# Designing a minibinder against a GST N-terminal domain-containing protein

An arginine stands on one of the target's helices, among polar, charged and nonpolar neighbours. The target is a GST N-terminal domain-containing protein from unclassified Thalassotalea, and the sequence may represent just one domain. All structures and binding effects here come from prediction, not laboratory tests.

Target sequence: MILYGSTTSPFVRRIRIFTHAIPVEFAVMDIFSGDGRKILMAKNPTLKVPFLVDDEVNVFDSRVIFRYITEKFELTPISWHQENALTLIDSISDSLVSMFLLSKSEIDTSDDKMFFNLQRQRAGQVFSELEKQCAAGDFAEWHYPSICLFCLLDWVQFRNMADISAHQHLLSFYRANAKREEVIDTDPRD

Starting binder, 85 residues: MSEIEEALEKHAKELKEDAKAIEELAKEIEKVLKRMKKRGNGNGNGKDRKELKRLVKKFKRNVRLFFLELKYFKKQMEELEKNRR

Predicted starting complex, target first:
């Protein structure tokens, strides 16, 4: 069972952390050029990482990979409330990754444009909702949505995409989990 | 107002813990470097170089946590100053 991805993707990191104690090999690839790009184009029609290869089964994206592994190893599934929490995290992760890639494409995302304003408004609302859920104890356990939340919070700091210091409970959550072995082992900063 | 002051006290304790962790890691790094200096270019330095890399990674992480906490503390201090009017 091989997980393919980059070391800087928050979506790849979720699976690396989730499978820390499970026998999954991680194969690093450059998704933008060279042999890594060729493999990605051949095996994953979405052209995204992560993707998982398990013998004859090819699984993509991170949420489907989570469900595949959960079923294969008979792990506890997440609740409907936790599915909504994951949807919030995925929504803001997708928005901010898009803004990051636009900036990398030399587009001024600070400009007063409808699409950019929508992404900023969504990020603000979703961070506020995640702060409330964190305060209510929804991320007290280190379940898959908590792993995804940590990967988001660390990635926005790594890429300077958002400032989490305005959110007391998100900051406390981040600090409580920042020293875990699987978090240290997957740090994109090297 | 009382909530802001309670938050400031909590974050001051977190800053203190971060500073203590940074100091301890700096002491460990110094110890490894002194050990490597005594051995010179021998095979024993391979294990020490691996340990040094791990300690520096932990050091950088704790420094990042400290500055994150300090940033939040500064924002709460600004809110406290605003509410004095």
């Amino acid at each position: 069972m091989i997980l393919y991805g980059s070391t800087t993707s928050p979506f790849v990191r979720r699976i690396r952390i989730f499978t820390h104690a499970i026998p999954v090999e991680f194969a690093v690839m450059d998704i933008f050029s060279g042999d890594g790009r060729k493999i990605l184009m051949a095996k994953n029609p979405t052209l995204k990482v992560p993707f998982l290869v398990d013998d004859e089964v090819n699984v993509f994206d991170s949420r489907v990979i989570f469900r595949y592994i959960t079923e294969k190893f008979e792990l506890t599934p997440i609740s409907w409330h936790q599915e909504n929490a994951l949807t919030l995290i995925d929504s803001i992760s997708d928005s901010l990754v898009s803004m990051f890639l636009l900036s990398k494409s030399e587009i001024d995302t600070s400009d007063d444009k409808m699409f950019f304003n929508l992404q900023r408004q969504r990020a603000g609302q979703v961070f506020s909702e995640l702060e409330k859920q964190c305060a209510a104890g929804d991320f007290a356990e280190w379940h898959y949505p908590s792993i995804c939340l940590f990967c988001l919070l660390d990635w926005v700091q790594f890429r300077n995409m958002a400032d989490i210091s305005a959110h007391q409970h998100l900051l406390s959550f981040y600090r409580a989990n920042a020293k875990r072995e699987e978090v240290i082992d997957t740090d994109p900063r090297d | 107002m009382s909530e802001i002051e309670e938050a400031l006290e909590k974050h001051a304790k977190e800053l203190k813990e971060d500073a203590k962790a940074i100091e301890e890691l700096a002491k460990e790094i110094e110890k490894v470097l002194k050990r490597m200096k005594k051995r010179g270019n021998g095979n024993g330095n391979g294990k020490d170089r691996k340990e040094l890399k791990r300690l520096v990674k932990k050091f950088k992480r704790n420094v990042r946590l400290f500055f994150l906490e300090l940033k939040y503390f500064k924002k709460q201090m600004e809110e406290l100053e605003k509410n004095r009017r």

That arginine is the target's Arg175. Each design makes replacements in the template, meaning the best binder so far, and is compared with it.

## 1. K75H

Does K75H give the target a stronger partner than the template? No, an equivalent one is predicted. On binder helix 2, Lys75 forms a salt bridge with target Asp163 and a hydrogen bond with Ser165. Histidine keeps the hydrogen bond but loses the bridge, which therefore seems dispensable. The template stands.

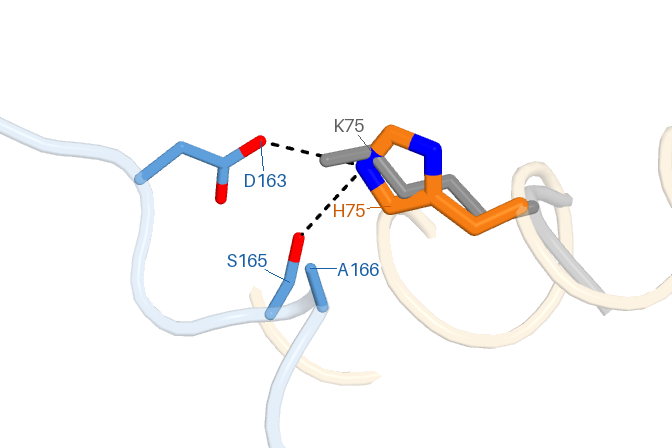
K75H beside target Asp163, Ser165 and Ala166, with the old side chain gray, the new one orange and target residues blue. These views use one predicted model apiece and draw its polar contacts as dashes; the text follows the consensus of the predictions, so the two can differ.

## 2. K75R

Is binding impaired by K75R? No, it is predicted to be preserved. Arginine retains the positive charge and the bridge to target Asp163, and hydrogen-bonds to the Ser165 backbone. It does much the same job as lysine, which stays.

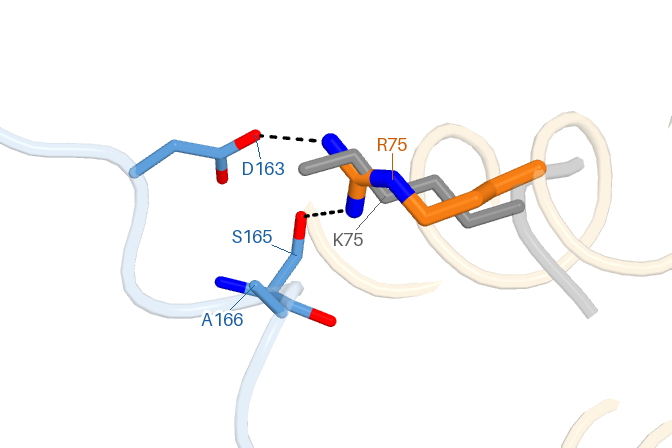
K75R with target Asp163, Ser165 and Ala166.

## 3. A7K

Is A7K likely to hurt the interaction? No, predicted binding stays about the same. Alanine on binder helix 1 only grazes target Gln168, and the longer lysine does likewise. The template is unchanged.

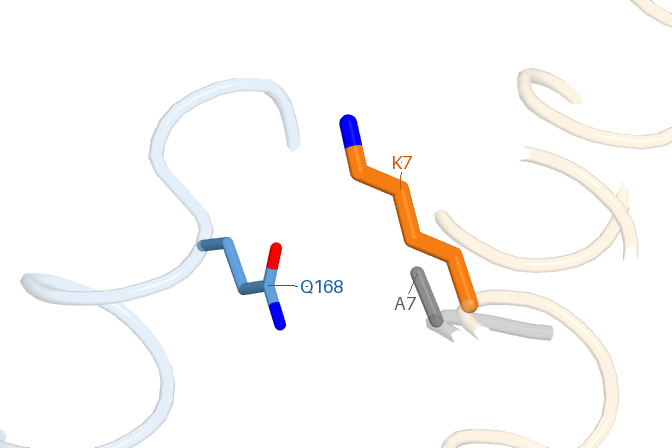
A7K near target Gln168.

## 4. D18G

Does D18G make a stronger partner? No, the modelled partner is comparable. Glycine removes a salt bridge from helix 1 to target Arg175, and binder Glu14 loses its bridge too. New hydrogen bonds, including one from binder His11 to Arg175, may compensate. Asp18 stays.

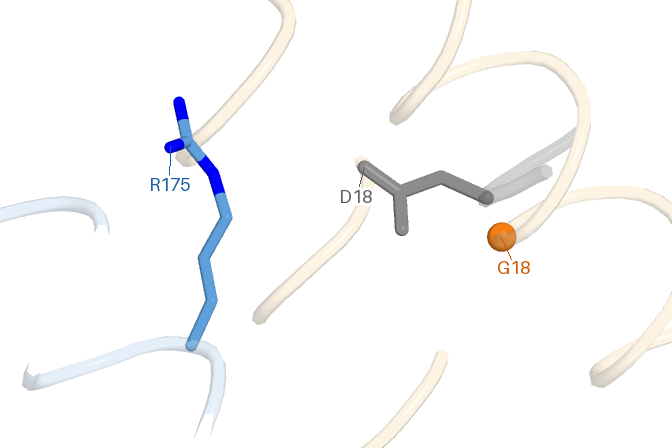
D18G near target Arg175.

## 5. D18F/L65V/E69Q

Is binding impaired by D18F/L65V/E69Q? Yes, it is predicted to weaken. In the template, binder Asp18 and Glu69 pair with target Arg175, while Leu65 lies against Tyr174, Arg175, Ala178 and Lys179. Removing both charges and shortening the leucine plausibly undermines this patch. However, the variant cannot be placed reliably on the target, and no single replacement can be blamed. All are dropped.

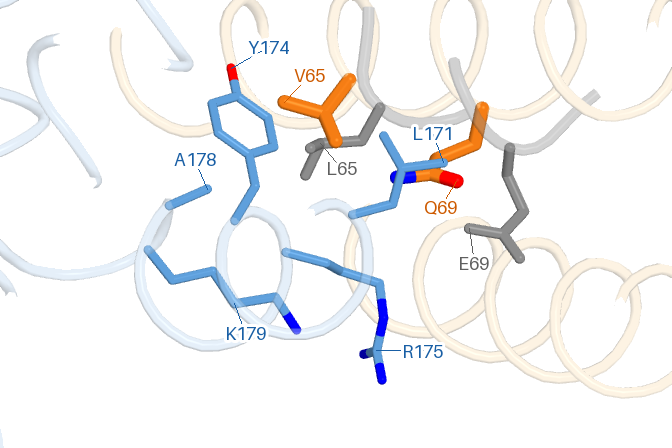
L65V/E69Q with target Leu171, Tyr174, Arg175, Ala178 and Lys179.

## 6. K57A

Is K57A likely to hurt the interaction? No, little change is expected. On helix 2, Lys57 rests against target Ile184 and hydrogen-bonds to its backbone, whereas alanine merely brushes Asp190. Neighbours may cover the loss: binder Lys58 meets Ile184, and Arg54 pairs with target Asp185. The template stands.

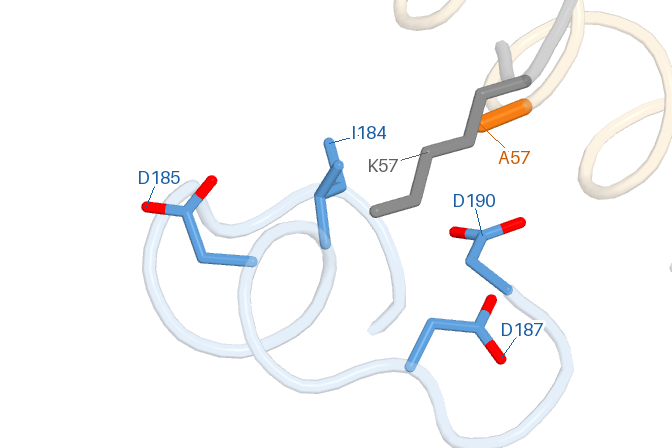
K57A with target Ile184, Asp185, Asp187 and Asp190.

## 7. K71L

Does K71L give the target a stronger partner? No, an equivalent one is computed. Lys71 on helix 2 bridges to target Asp163 and touches Ser165, while leucine finds no lasting contact. Helix 1 gains contacts with target Gln168 and Lys179, perhaps offsetting the loss. Lys71 stays.

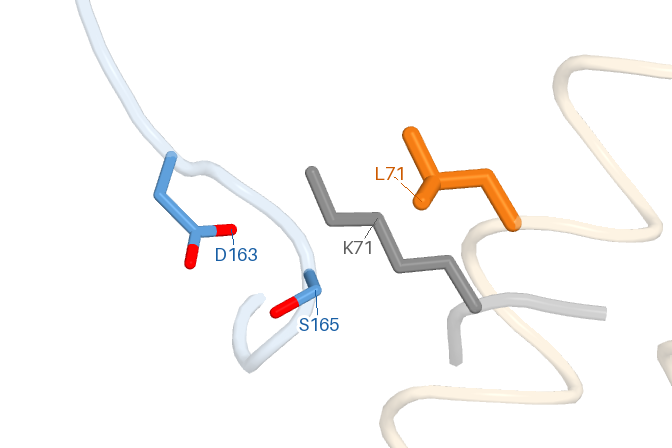
K71L with target Asp163 and Ser165.

## 8. R61L

Is binding impaired by R61L? Not at all; it is predicted to be greatly enhanced. Arg61 on helix 2 touches target Ile184, bridges to Asp187 and hydrogen-bonds to the Ala178 backbone, but it also sits near the target's positively charged Arg13.

Leucine gives up the polar bonds and nestles against Ala178, Lys179 and Ile184. The likely benefit is a nonpolar side chain on a largely nonpolar patch, with the repulsion removed. Binder Lys58, Lys60 and Asn62 also gain contacts with target Ile184, Asp190 and Lys179, respectively. This design becomes the template.

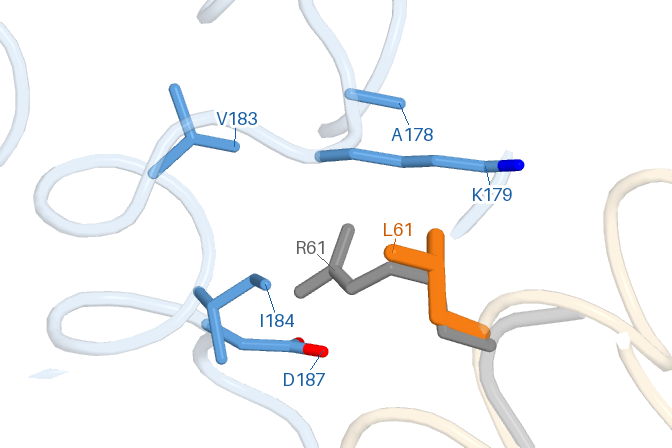
R61L with target Ala178, Lys179, Val183, Ile184 and Asp187.

## 9. A7Y

Is A7Y likely to hurt the interaction? No, it probably stays the same, according to the prediction. Tyrosine reaches target Gln168, which alanine does not steadily touch in this template, while binder Lys60 loses its bridge to Asp190. With no net gain, A7Y is set aside.

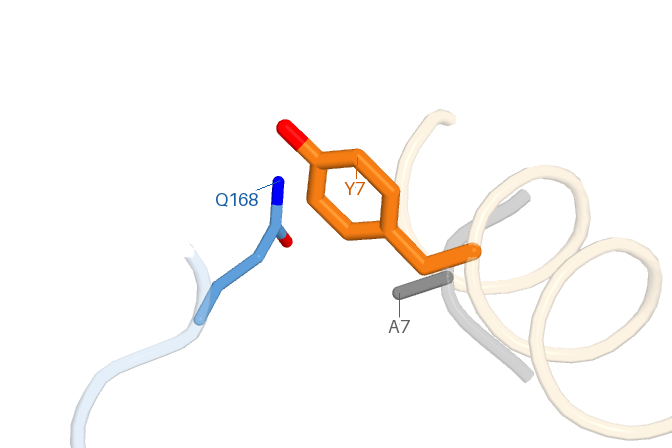
A7Y near target Gln168.

## 10. E6R

Does E6R make a stronger partner? No, an equivalent one is predicted. Neither side chain at this helix 1 position holds onto the target, which may be why reversing the charge matters little. Binder Lys60 again loses its bridge without evident cost. Glu6 stays.

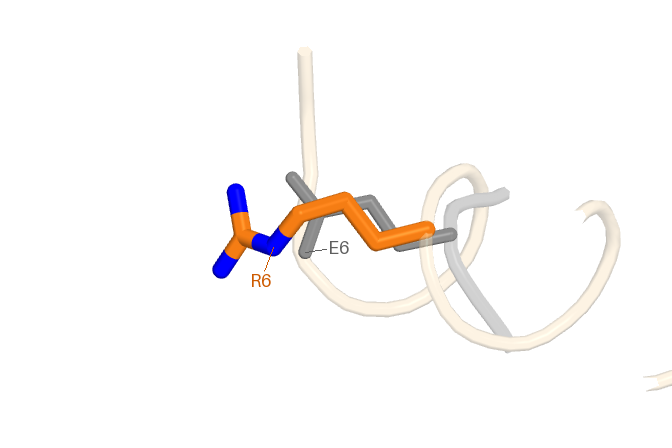
E6R, with no target residue close enough to be drawn.

## 11. A7Y/K58R/Q76Y

Is binding impaired by A7Y/K58R/Q76Y? No, it is predicted to be enhanced. Tyr7 again leans on target Gln168. On helix 2, Arg58 keeps lysine's salt bridge to target Glu181 and its contact with Ile184, adding a hydrogen bond to the Lys179 backbone. Tyr76 hydrogen-bonds to target Gln168 and the Ser165 backbone, where glutamine had no stable contact. Binder Lys10 and His11 now bond to Gln168 as well.

This wider polar network could explain the gain. A7Y alone changes little, but the contributions within the combination cannot be separated. All three replacements enter the template.

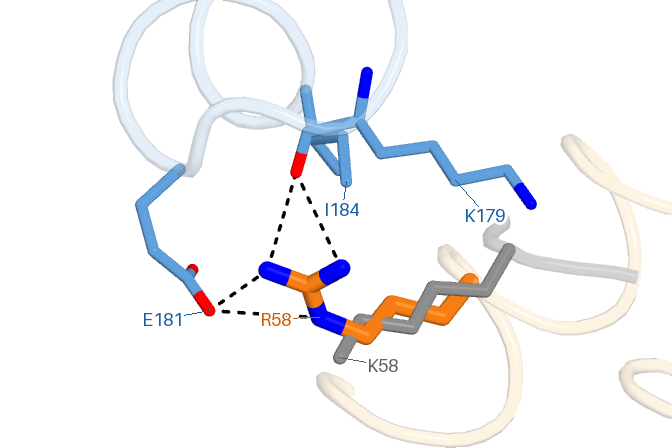
K58R with target Lys179, Glu181 and Ile184.

## 12. K57Y

Is K57Y likely to hurt the interaction? Yes, the prediction says it likely does. Tyrosine keeps lysine's contact with target Ile184 and adds packing and a hydrogen bond with Asp187. However, binder Arg58 loses its bond to the Lys179 backbone, and binder Glu17 its bridge to Arg175. Since alanine is tolerated here in the starting binder, the ring's bulk may be the problem, although the contacts do not settle this. Lys57 stays.

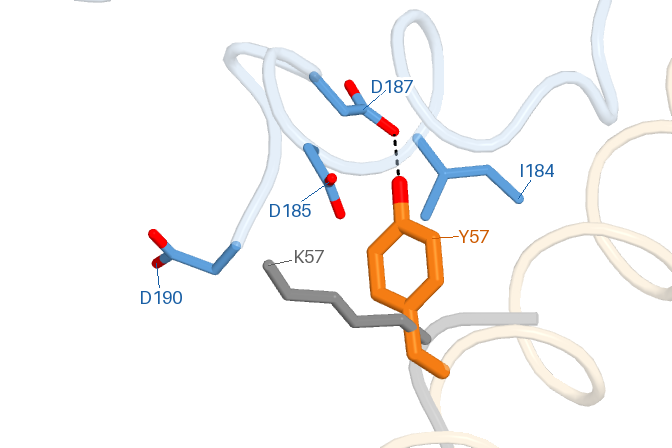
K57Y with target Ile184, Asp185, Asp187 and Asp190.

## 13. Y7M/K57V/R58I

Does Y7M/K57V/R58I give the target a stronger partner? No, a far weaker one is predicted. Methionine still touches target Gln168, but binder Lys10 and His11 lose their hydrogen bonds to it. Val57 and Ile58 only skim target Ile184, and Arg58's bonds to Glu181 and Lys179 vanish, as does binder Glu17's bridge to Arg175.

Extra packing by the binder's leucines apparently cannot make up for this. The short, branched side chains may lack the reach and polarity needed, but no replacement is tested alone. The template stands.

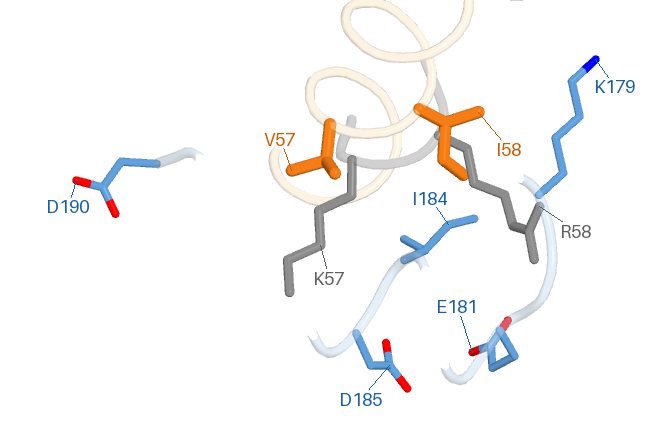
K57V/R58I with target Lys179, Glu181, Ile184, Asp185 and Asp190.

## 14. E14N

Is binding impaired by E14N? No, predicted binding improves. In this template, Glu14 on helix 1 touches target Arg175 and makes a backbone hydrogen bond with it, but no salt bridge. Asparagine keeps these contacts and adds a hydrogen bond. A neutral amide may fit better because other acidic binder residues already pair with the arginine. Although binder Arg58 loses its bond to Lys179 and Leu68 its contact with Tyr174, this design becomes the template.

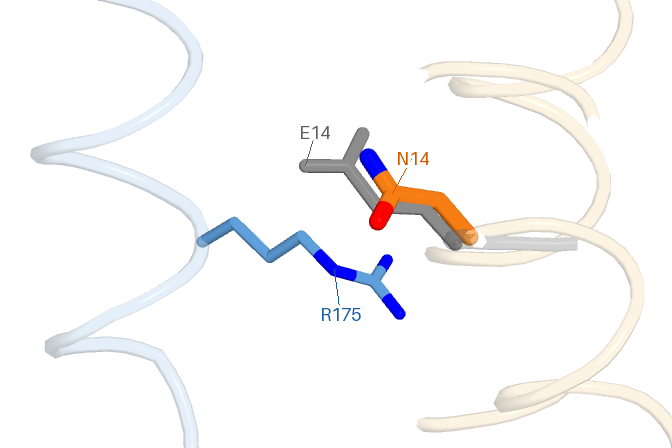
E14N beside target Arg175.

## 15. K60H

Is K60H likely to hurt the interaction? No, it is expected to stay about the same. Neither lysine nor histidine at this helix 2 position keeps a contact with the target, so there seems little to gain or lose. Lys60 stays.

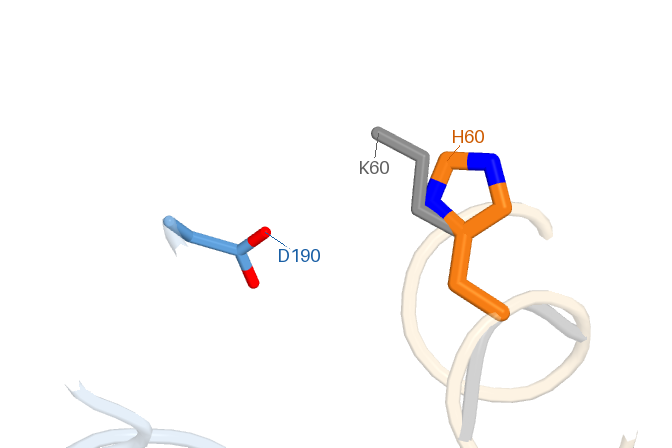
K60H near target Asp190.

## What this target wants from a binder

The best binder is design 14, carrying A7Y/E14N/K58R/R61L/Q76Y. It is predicted to bind far better than the starting binder, through a confidently modelled interface.

Final sequence: MSEIEEYLEKHAKNLKEDAKAIEELAKEIEKVLKRMKKRGNGNGNGKDRKELKRLVKRFKLNVRLFFLELKYFKKYMEELEKNRR

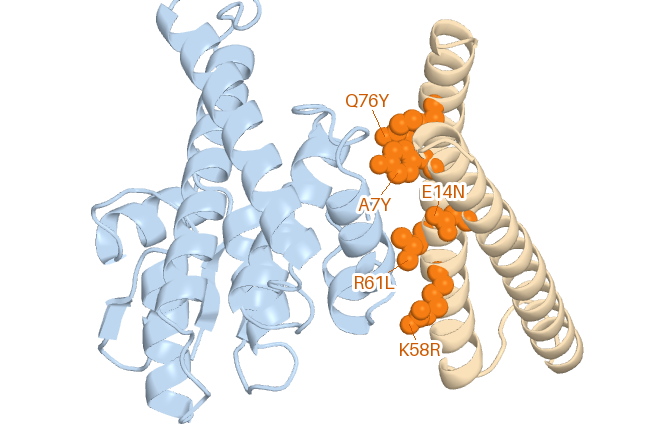
The final complex, with the target pale blue, the binder pale orange and side chains that differ from the start shown as orange spheres.

The predictions favor a nonpolar centre, with binder Leu61 and Leu65 covering target Ala178, Lys179 and Ile184. Leucine at 61 brings the largest gain from a single replacement.

Around that centre, they favor well-matched polar partners. Target Arg175 takes acidic binder residues at 17, 18 and 69, plus a neutral amide at 14. Binder Arg58 pairs with target Glu181, and Arg64, never varied, with Asp154 and Asp187. Target Gln168 is surrounded by binder Tyr7, Lys10, His11 and Tyr76. Binder positions 6, 60, 71 and 75 tolerate the replacements tried.

The predictions argue against arginine at 61 and tyrosine at 57. They also disfavor the combinations that strip acidic partners from target Arg175 while shortening binder Leu65, or that put short, branched nonpolar residues at 57 and 58 alongside methionine at 7.